# Designing a minibinder for a fungal VHS domain protein

The target is a VHS domain-containing protein from Jimgerdemannia flammicorona, and the sequence used may cover just one domain.

Target sequence: MGLFGFSKKIDPNSITGKIEAVVNPKKSAQNPATVDEIAVLVDASETGPEEASKALFKSLKSFKPTKQILALELLTGLADRSEKFRPQLANQTFVDFFYVNATVSWVDVTFKAKIIKAAQHWQNEYKGEESFVPAATLYQNIMSHRR

The starting binder is a helical miniprotein of 94 residues: GIDEEEIEELIEEIEDKIPDLFFEVMVILPKNPKNSEKDEKILERIFNKFADVLEKQENNDDKFLEEIKDALEDVLEELEELLEELKEEIKKEQ

Here is the predicted structure of the unmutated complex.
């Protein structure tokens, strides 16, 4: 109960299990799966994109900067490698989360910088894609607020 | 079981709720037309309390379980109160 894993059995070979290993390096045995390997699993499963985005969002909400940064890096990597995953970035809840964490003064400065960098990347890569408009406009919204 | 295990279960339950409440407050706070530095400072103070509890929890074994539980309950209550106040203020301005 106190260690969270005993009452929650997560298959370490599942997409969720592999994501947990990447974002929790202290609990990883040695070599967690690469983003390329996770992208293959996401592409191979009908529910893979939803499973991955759910697990990543849980880690993003943890309020532990190291876990948040690792989750954001993995999210960005999956979006770049998996066309099937990219629609998960159109989720307004994700975009709202990134916006508020990039704009409040007390959020960890490294996580904030990583969000801004990811938002700029999404604008550059996806600005012409209607399904990604919320993520593609995030950078402009952050920069307008900082003014 | 023993009281210690029951306290640990309560702690886990509270820790599951707090991140979701933080996110909800963070999203709704800018929507208040009279959003002020006061509300943002209150939220920052609550966050700092939560961060201190997490640090104490990480650096100490089971020695301070009741204190950790009480502090987490305080954080949860403060977040719920702030959220309710914000919802009422937004409702009145509509």

The target site combines helical residues, including F57, K58, K61 and the stretch from T93 to N101, with loop residues such as F63, K64 and W106. The binder faces it with helices 1 and 2. All structures and outcomes here are model predictions, and none has been tested experimentally.

Substitutions always refer to the binder, and each round is built on, and compared with, the best design so far.

## Helix 2 and the target loops

Round 1 makes F47Y/N48F (F47→Y/N48→F). Binder F47 lies against target F63 and W106, while N48 has no steady contact. One would expect this variant to bind more tightly than the start, and it is kept. Y47 retains both neighbours, F48 grazes W106, and binder F22 now reaches W106 too. More aromatic surface around that tryptophan may help, though the two substitutions cannot be separated.

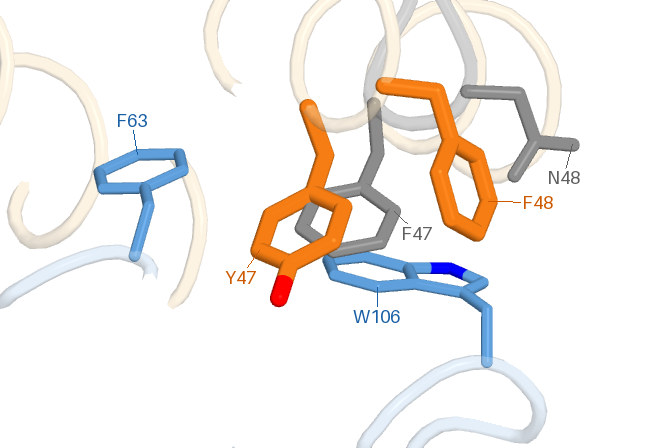
F47→Y/N48→F near target F63 and W106, with old side chains in gray, new ones in orange and target residues in blue. In every panel, a dashed line is a polar contact in that particular model; the description keeps to bonds found in a majority of the models.

Round 2 tries Y47→A/D61→G. Y47 touches target F63 and W106, and binder D61 sits in a loop with no steady target contact. The pair appears highly detrimental to predicted binding and is dropped. A47 still meets W106 but loses F63. Removing the ring probably leaves a gap, although glycine could also loosen the binder's loop.

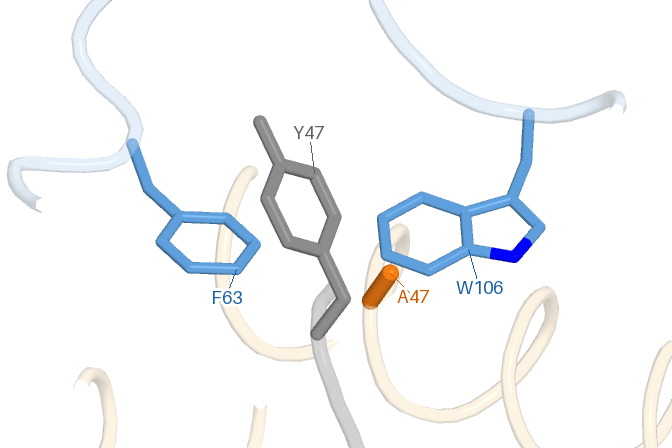
Y47→A beside target F63 and W106.

Round 3 introduces E40→D/F50→W. E40 only brushes target W106, and F50 rests against target F63. Predicted binding after the change is stronger, so both are carried forward. D40 remains marginal, and W50 keeps F63. Binder M26 gains contact with F63 as P19 and Y47 stop packing against it. The larger ring may rearrange this cluster favorably.

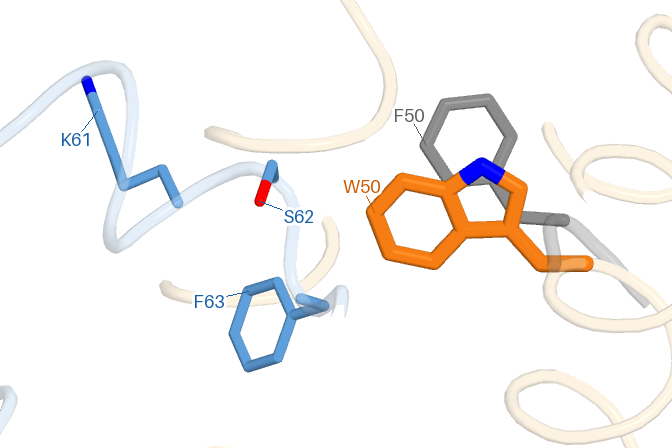
F50→W with target K61, S62 and F63.

Round 4 tests Y47→L/L54→E. Y47 now hydrogen-bonds to the backbone of target F63 and lies against W106, while L54 touches target K64. One would expect this variant to bind far more weakly, and it is rejected. L47 contacts F63 and W106 but cannot make the hydrogen bond. The pose shifts, and binder F22, F23 and M26 each lose some packing. A new salt bridge from E54 to K64 and a hydrogen bond from W50 to the target S62 backbone apparently do not compensate.

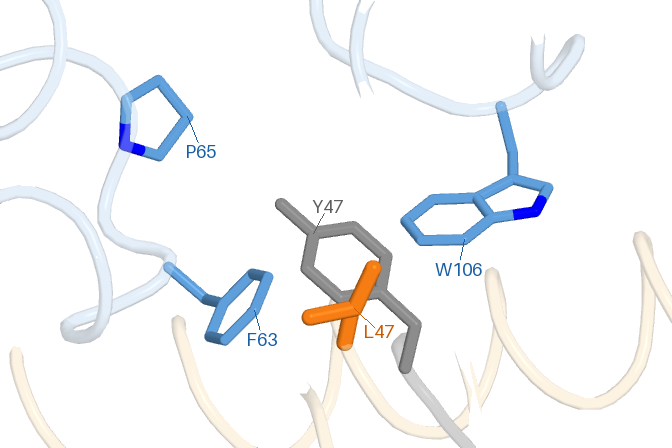
Y47→L with target F63, P65 and W106.

Round 5 makes V27→A/E44→L. V27 is just within reach of target V100, and E44 lies along target W106. The combination appears very damaging to modelled binding and is discarded. Both new residues keep those neighbours, but binder F23 loses target T93, M26 loses N101 and L54 loses K64. A more hydrophobic partner for W106 is no automatic gain, and either substitution could be unsettling the wider fit.

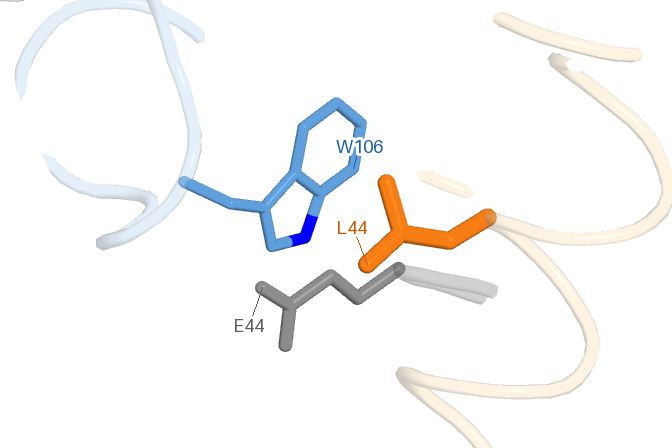
E44→L next to target W106.

## Helix 1 and the face around target F63

Round 6 tries P19→G/F22→I. P19 rests against target K61, and F22 against F63 and W106. Computed binding after these substitutions is stronger, and both stay. G19 only skims K61 and F63, while I22 keeps F63 alone. The thinner contacts do not explain the gain, but removing a proline from the helix or trimming a crowded ring might let the binder settle better.

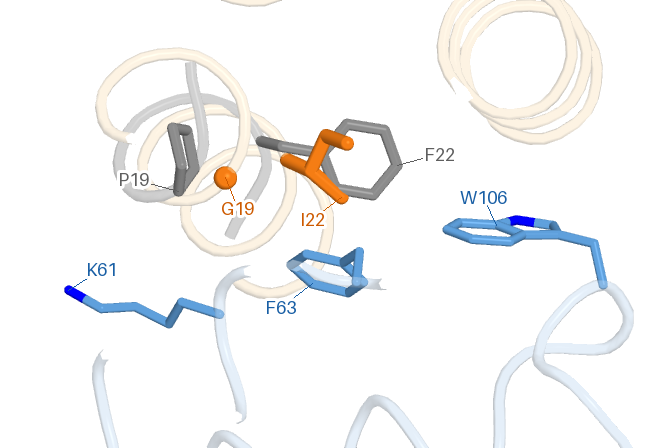
P19→G/F22→I near target K61, F63 and W106.

Round 7 tests F23→L/Y47→H. F23 nestles among target F57, F63, T93, D96, F97 and V100, and Y47 links the F63 backbone with W106. One would expect the variant to bind more weakly, so it is set aside. L23 retains only F63 and F97, H47 loses the hydrogen bond and hardly meets W106, and the pose moves. Both replacements are probably too small for the spaces they inherit.

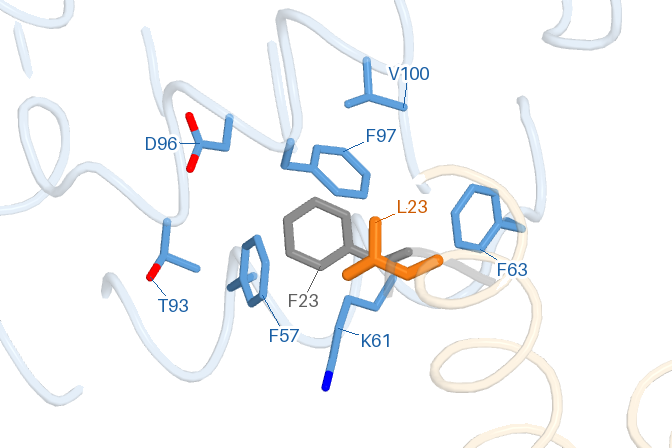
F23→L among target F57, F63, T93, D96, F97 and V100.

## Target K64 and the binder's outer positions

Round 8 introduces I42→E/L54→Y. I42 has no steady target contact, and L54 touches target K64. The pair appears beneficial to predicted binding and is adopted. E42 makes no steady contact either, while Y54 lies against K64, now joined by binder W50. Aromatic rings suit a lysine's long aliphatic stem and can attract its charge, which may explain the gain, though E42 could contribute indirectly.

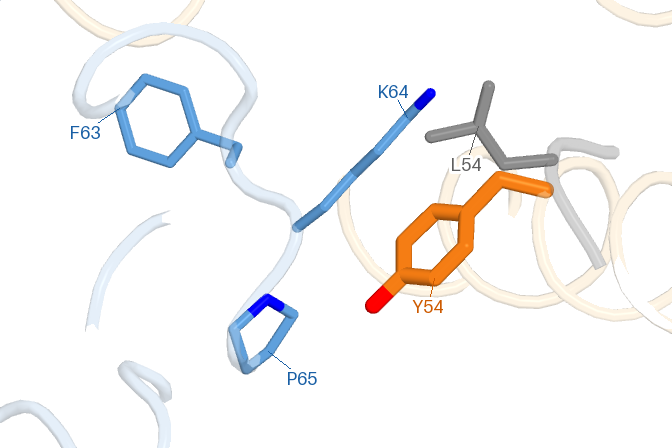
L54→Y with target F63, K64 and P65.

Round 9 makes K31→R/E77→K, in helices 1 and 3, where neither residue steadily touches the target. Predicted binding afterwards is about the same, and the pair is not kept. Neither new side chain gains a contact, which probably explains why even a charge reversal passes unnoticed.

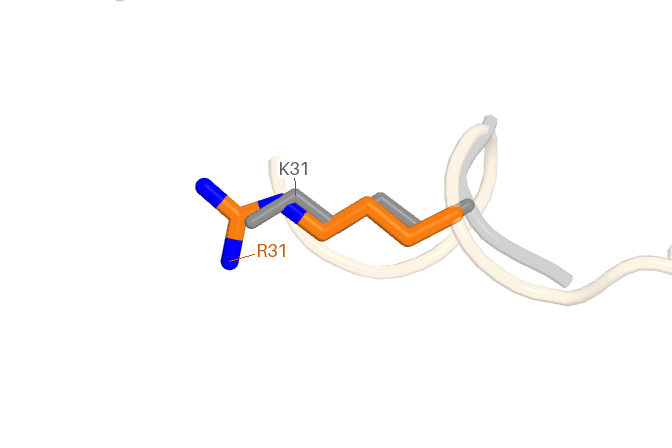
K31→R, with no target residue close enough to be drawn.

## The surroundings of target W106 and K58

Round 10 tries E44→Q/Y47→L. Both original residues lie against target W106. One would expect this variant to bind much more weakly, and it is dropped. L47 still touches W106, but Q44 disengages, and binder Y54 picks up target P65. Losing the acid and the aromatic ring together plausibly weakens the hold on the tryptophan.

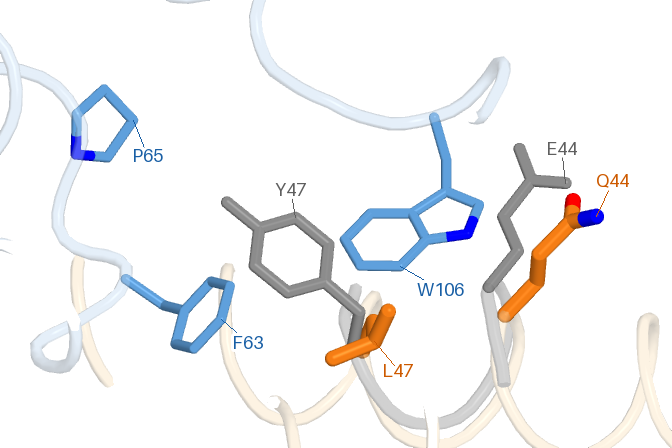
E44→Q/Y47→L near target F63, P65 and W106.

Round 11 tests I22→W/E44→I. I22 contacts target F63, and E44 contacts W106. The change appears strongly detrimental to computed binding and is rejected. W22 spans F63 and W106, and I44 stays on W106. However, binder F23 loses F63, M26 loses N101, and W50 trades K64 for F63. The bulky indole may displace its neighbours, and the glutamate at 44 is also gone.

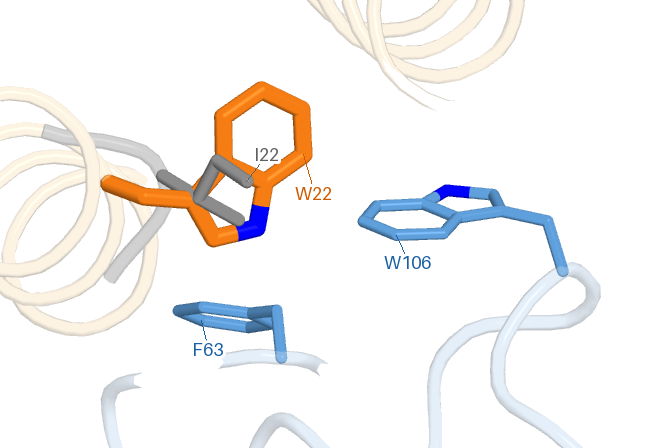
I22→W beside target F63 and W106.

Round 12 makes D16→Y/E44→D. D16 grazes target K58, and E44 sits against W106. Modelled binding after this is weaker, so neither is retained. Y16 leans on K58, while binder E12 moves its salt bridge from K58 to target K8. D44 still touches W106, but its shorter side chain may fit less well.

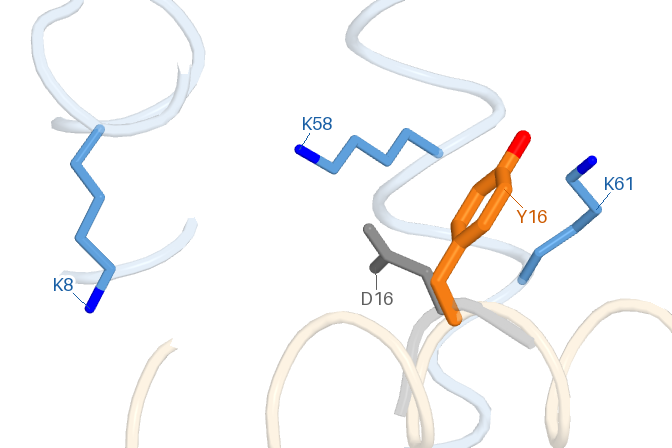
D16→Y near target K8, K58 and K61.

## The middle of the site

Round 13 tries M26→V/Y54→E. M26 stretches across target F63, V100, N101, V104 and W106, and Y54 flanks K64. One would expect far weaker binding from this variant, and it is discarded. V26 reaches only V100 and W106, and binder F23 loses D96 and V100. Short, branched valine probably cannot fill the space of methionine. As in round 4, E54 forms a salt bridge with K64 without rescuing the design.

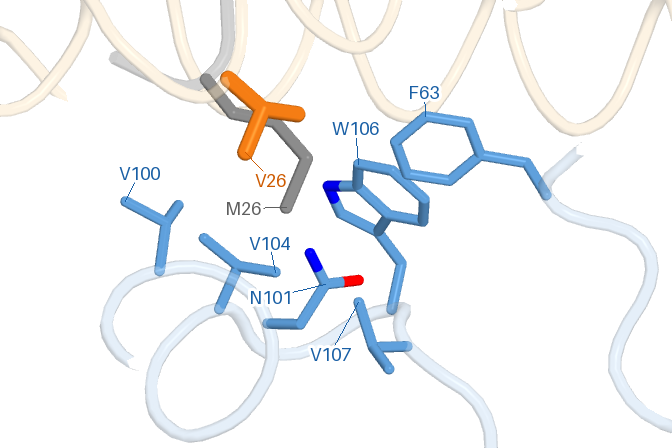
M26→V among target F63, V100, N101, V104 and W106.

Round 14 tests E9→A/F23→S. E9 has no steady contact, whereas F23 occupies the pocket lined by target F57, F63, T93, D96, F97 and V100. The pair appears severely detrimental to predicted binding and is dropped. A9 stays clear of the target, and S23 touches just K61 and F63. Emptying a largely hydrophobic pocket is the likeliest cause.

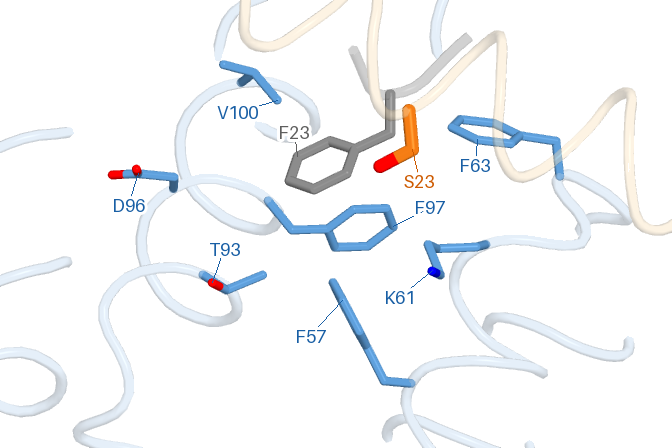
F23→S with target F57, K61, F63, T93, D96, F97 and V100.

## The rim and the target W106 loop

Round 15 makes E13→Q/E44→D. E13 has no steady partner on the target, and E44 contacts W106. Predicted binding after the change is weaker, and it is not kept. Q13 gains nothing and D44 remains on W106, so the contacts offer no explanation. Still, the same result in round 12 with a different companion points to the shortened side chain at 44.

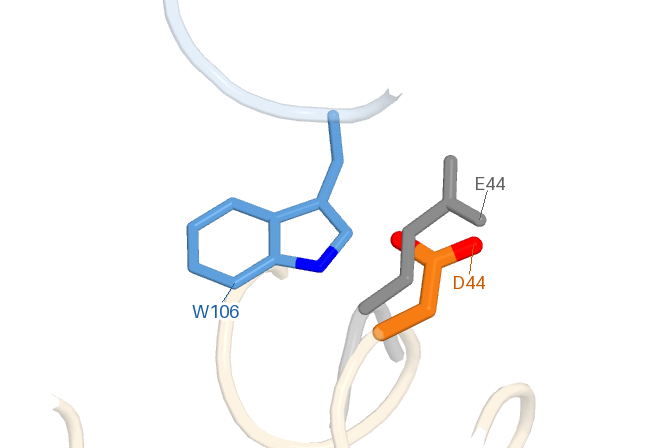
E44→D next to target W106.

Round 16 tries E12→D/E58→D. Binder E12 forms a salt bridge with target K58, and binder E58 brushes target K26. One would expect this variant to bind about as tightly as the best design so far, which stays in place. Both aspartates lose contact, and binder Y47 regains F63. These rim interactions probably contribute little, as is common for charges exposed to water.

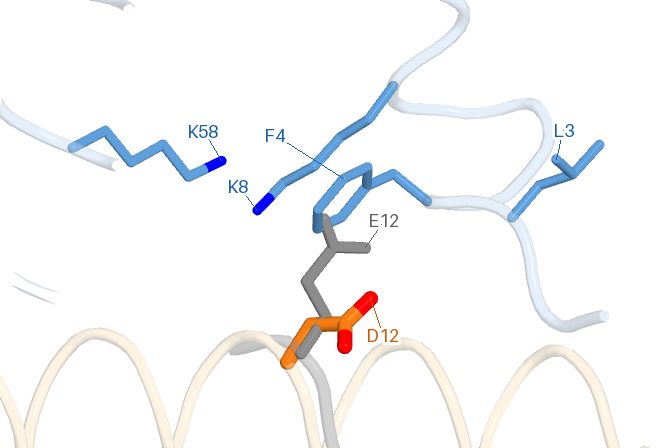
E12→D near target F4, K8 and K58.

Round 17 tests E12→Y/D40→Q. E12 pairs with target K58, and D40 skims W106. The substitutions appear inconsequential for modelled binding and are left out. Y12 lies against target K8 and K58 and hydrogen-bonds to both, while Q40 remains marginal. The new contacts may merely offset the lost salt bridge.

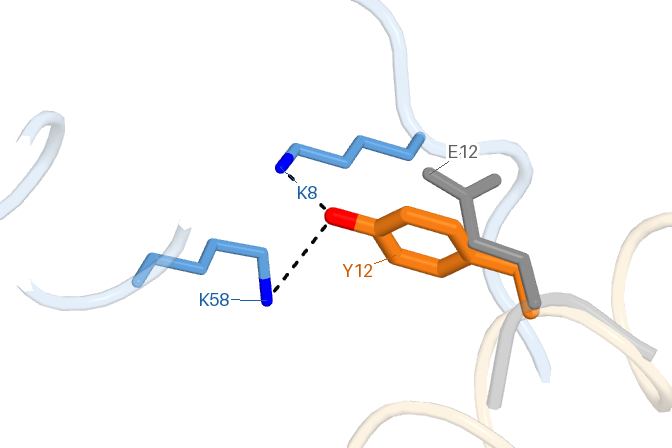
E12→Y with target K8 and K58.

Round 18 makes L43→Y/Y47→F, where both original residues rest against target W106. Computed binding afterwards is much weaker, and the pair is rejected. Both new rings still touch W106, but binder M26 loses target V104. Y43 may crowd the loop, or the hydroxyl of Y47 may matter, and this round cannot distinguish the two.

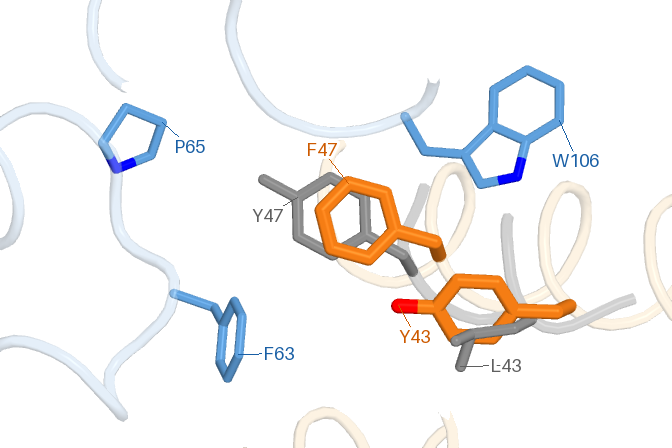
L43→Y/Y47→F near target F63, P65 and W106.

## The resulting design

The best design overall comes from round 8 and carries P19→G/F22→I/E40→D/I42→E/F47→Y/N48→F/F50→W/L54→Y. It is predicted to bind far better than the start, and its interface is modelled with confidence.

Final sequence: GIDEEEIEELIEEIEDKIGDLIFEVMVILPKNPKNSEKDDKELERIYFKWADVYEKQENNDDKFLEEIKDALEDVLEELEELLEELKEEIKKEQ

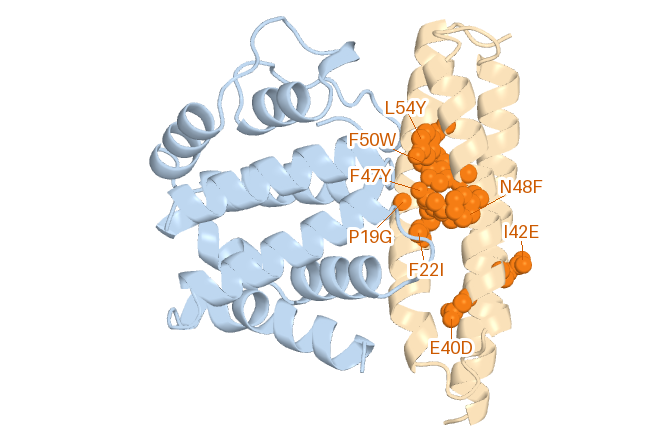
The whole final complex, with the target in pale blue, the binder in pale orange and side chains that differ from the start as orange spheres.

## What the target wants from a binder

Every round changes two residues, so preferences at single positions are inferences. On helix 1, the predictions favor phenylalanine at 23 to fill the pocket around target F57 and F97, and long, flexible methionine at 26 to span from F63 to W106. Beside them, they favor a moderately sized isoleucine at 22, together with glycine at 19.

On helix 2, they favor surrounding target W106 with binder L43, E44, Y47 and F48. Every replacement of E44 or Y47 occurs in a design predicted to bind more weakly, even the conservative ones. Target K64 seems best served by aromatic rings at binder positions 50 and 54.

At the rim, binder E12, E15 and D20 form salt bridges with target K58, K64 and K61 respectively. Position 12 tolerates change, while 15 and 20 are untested. The predictions argue against shrinking 23 or 26, adding bulk at 22 or 43, and giving up packing at 54 for a salt bridge.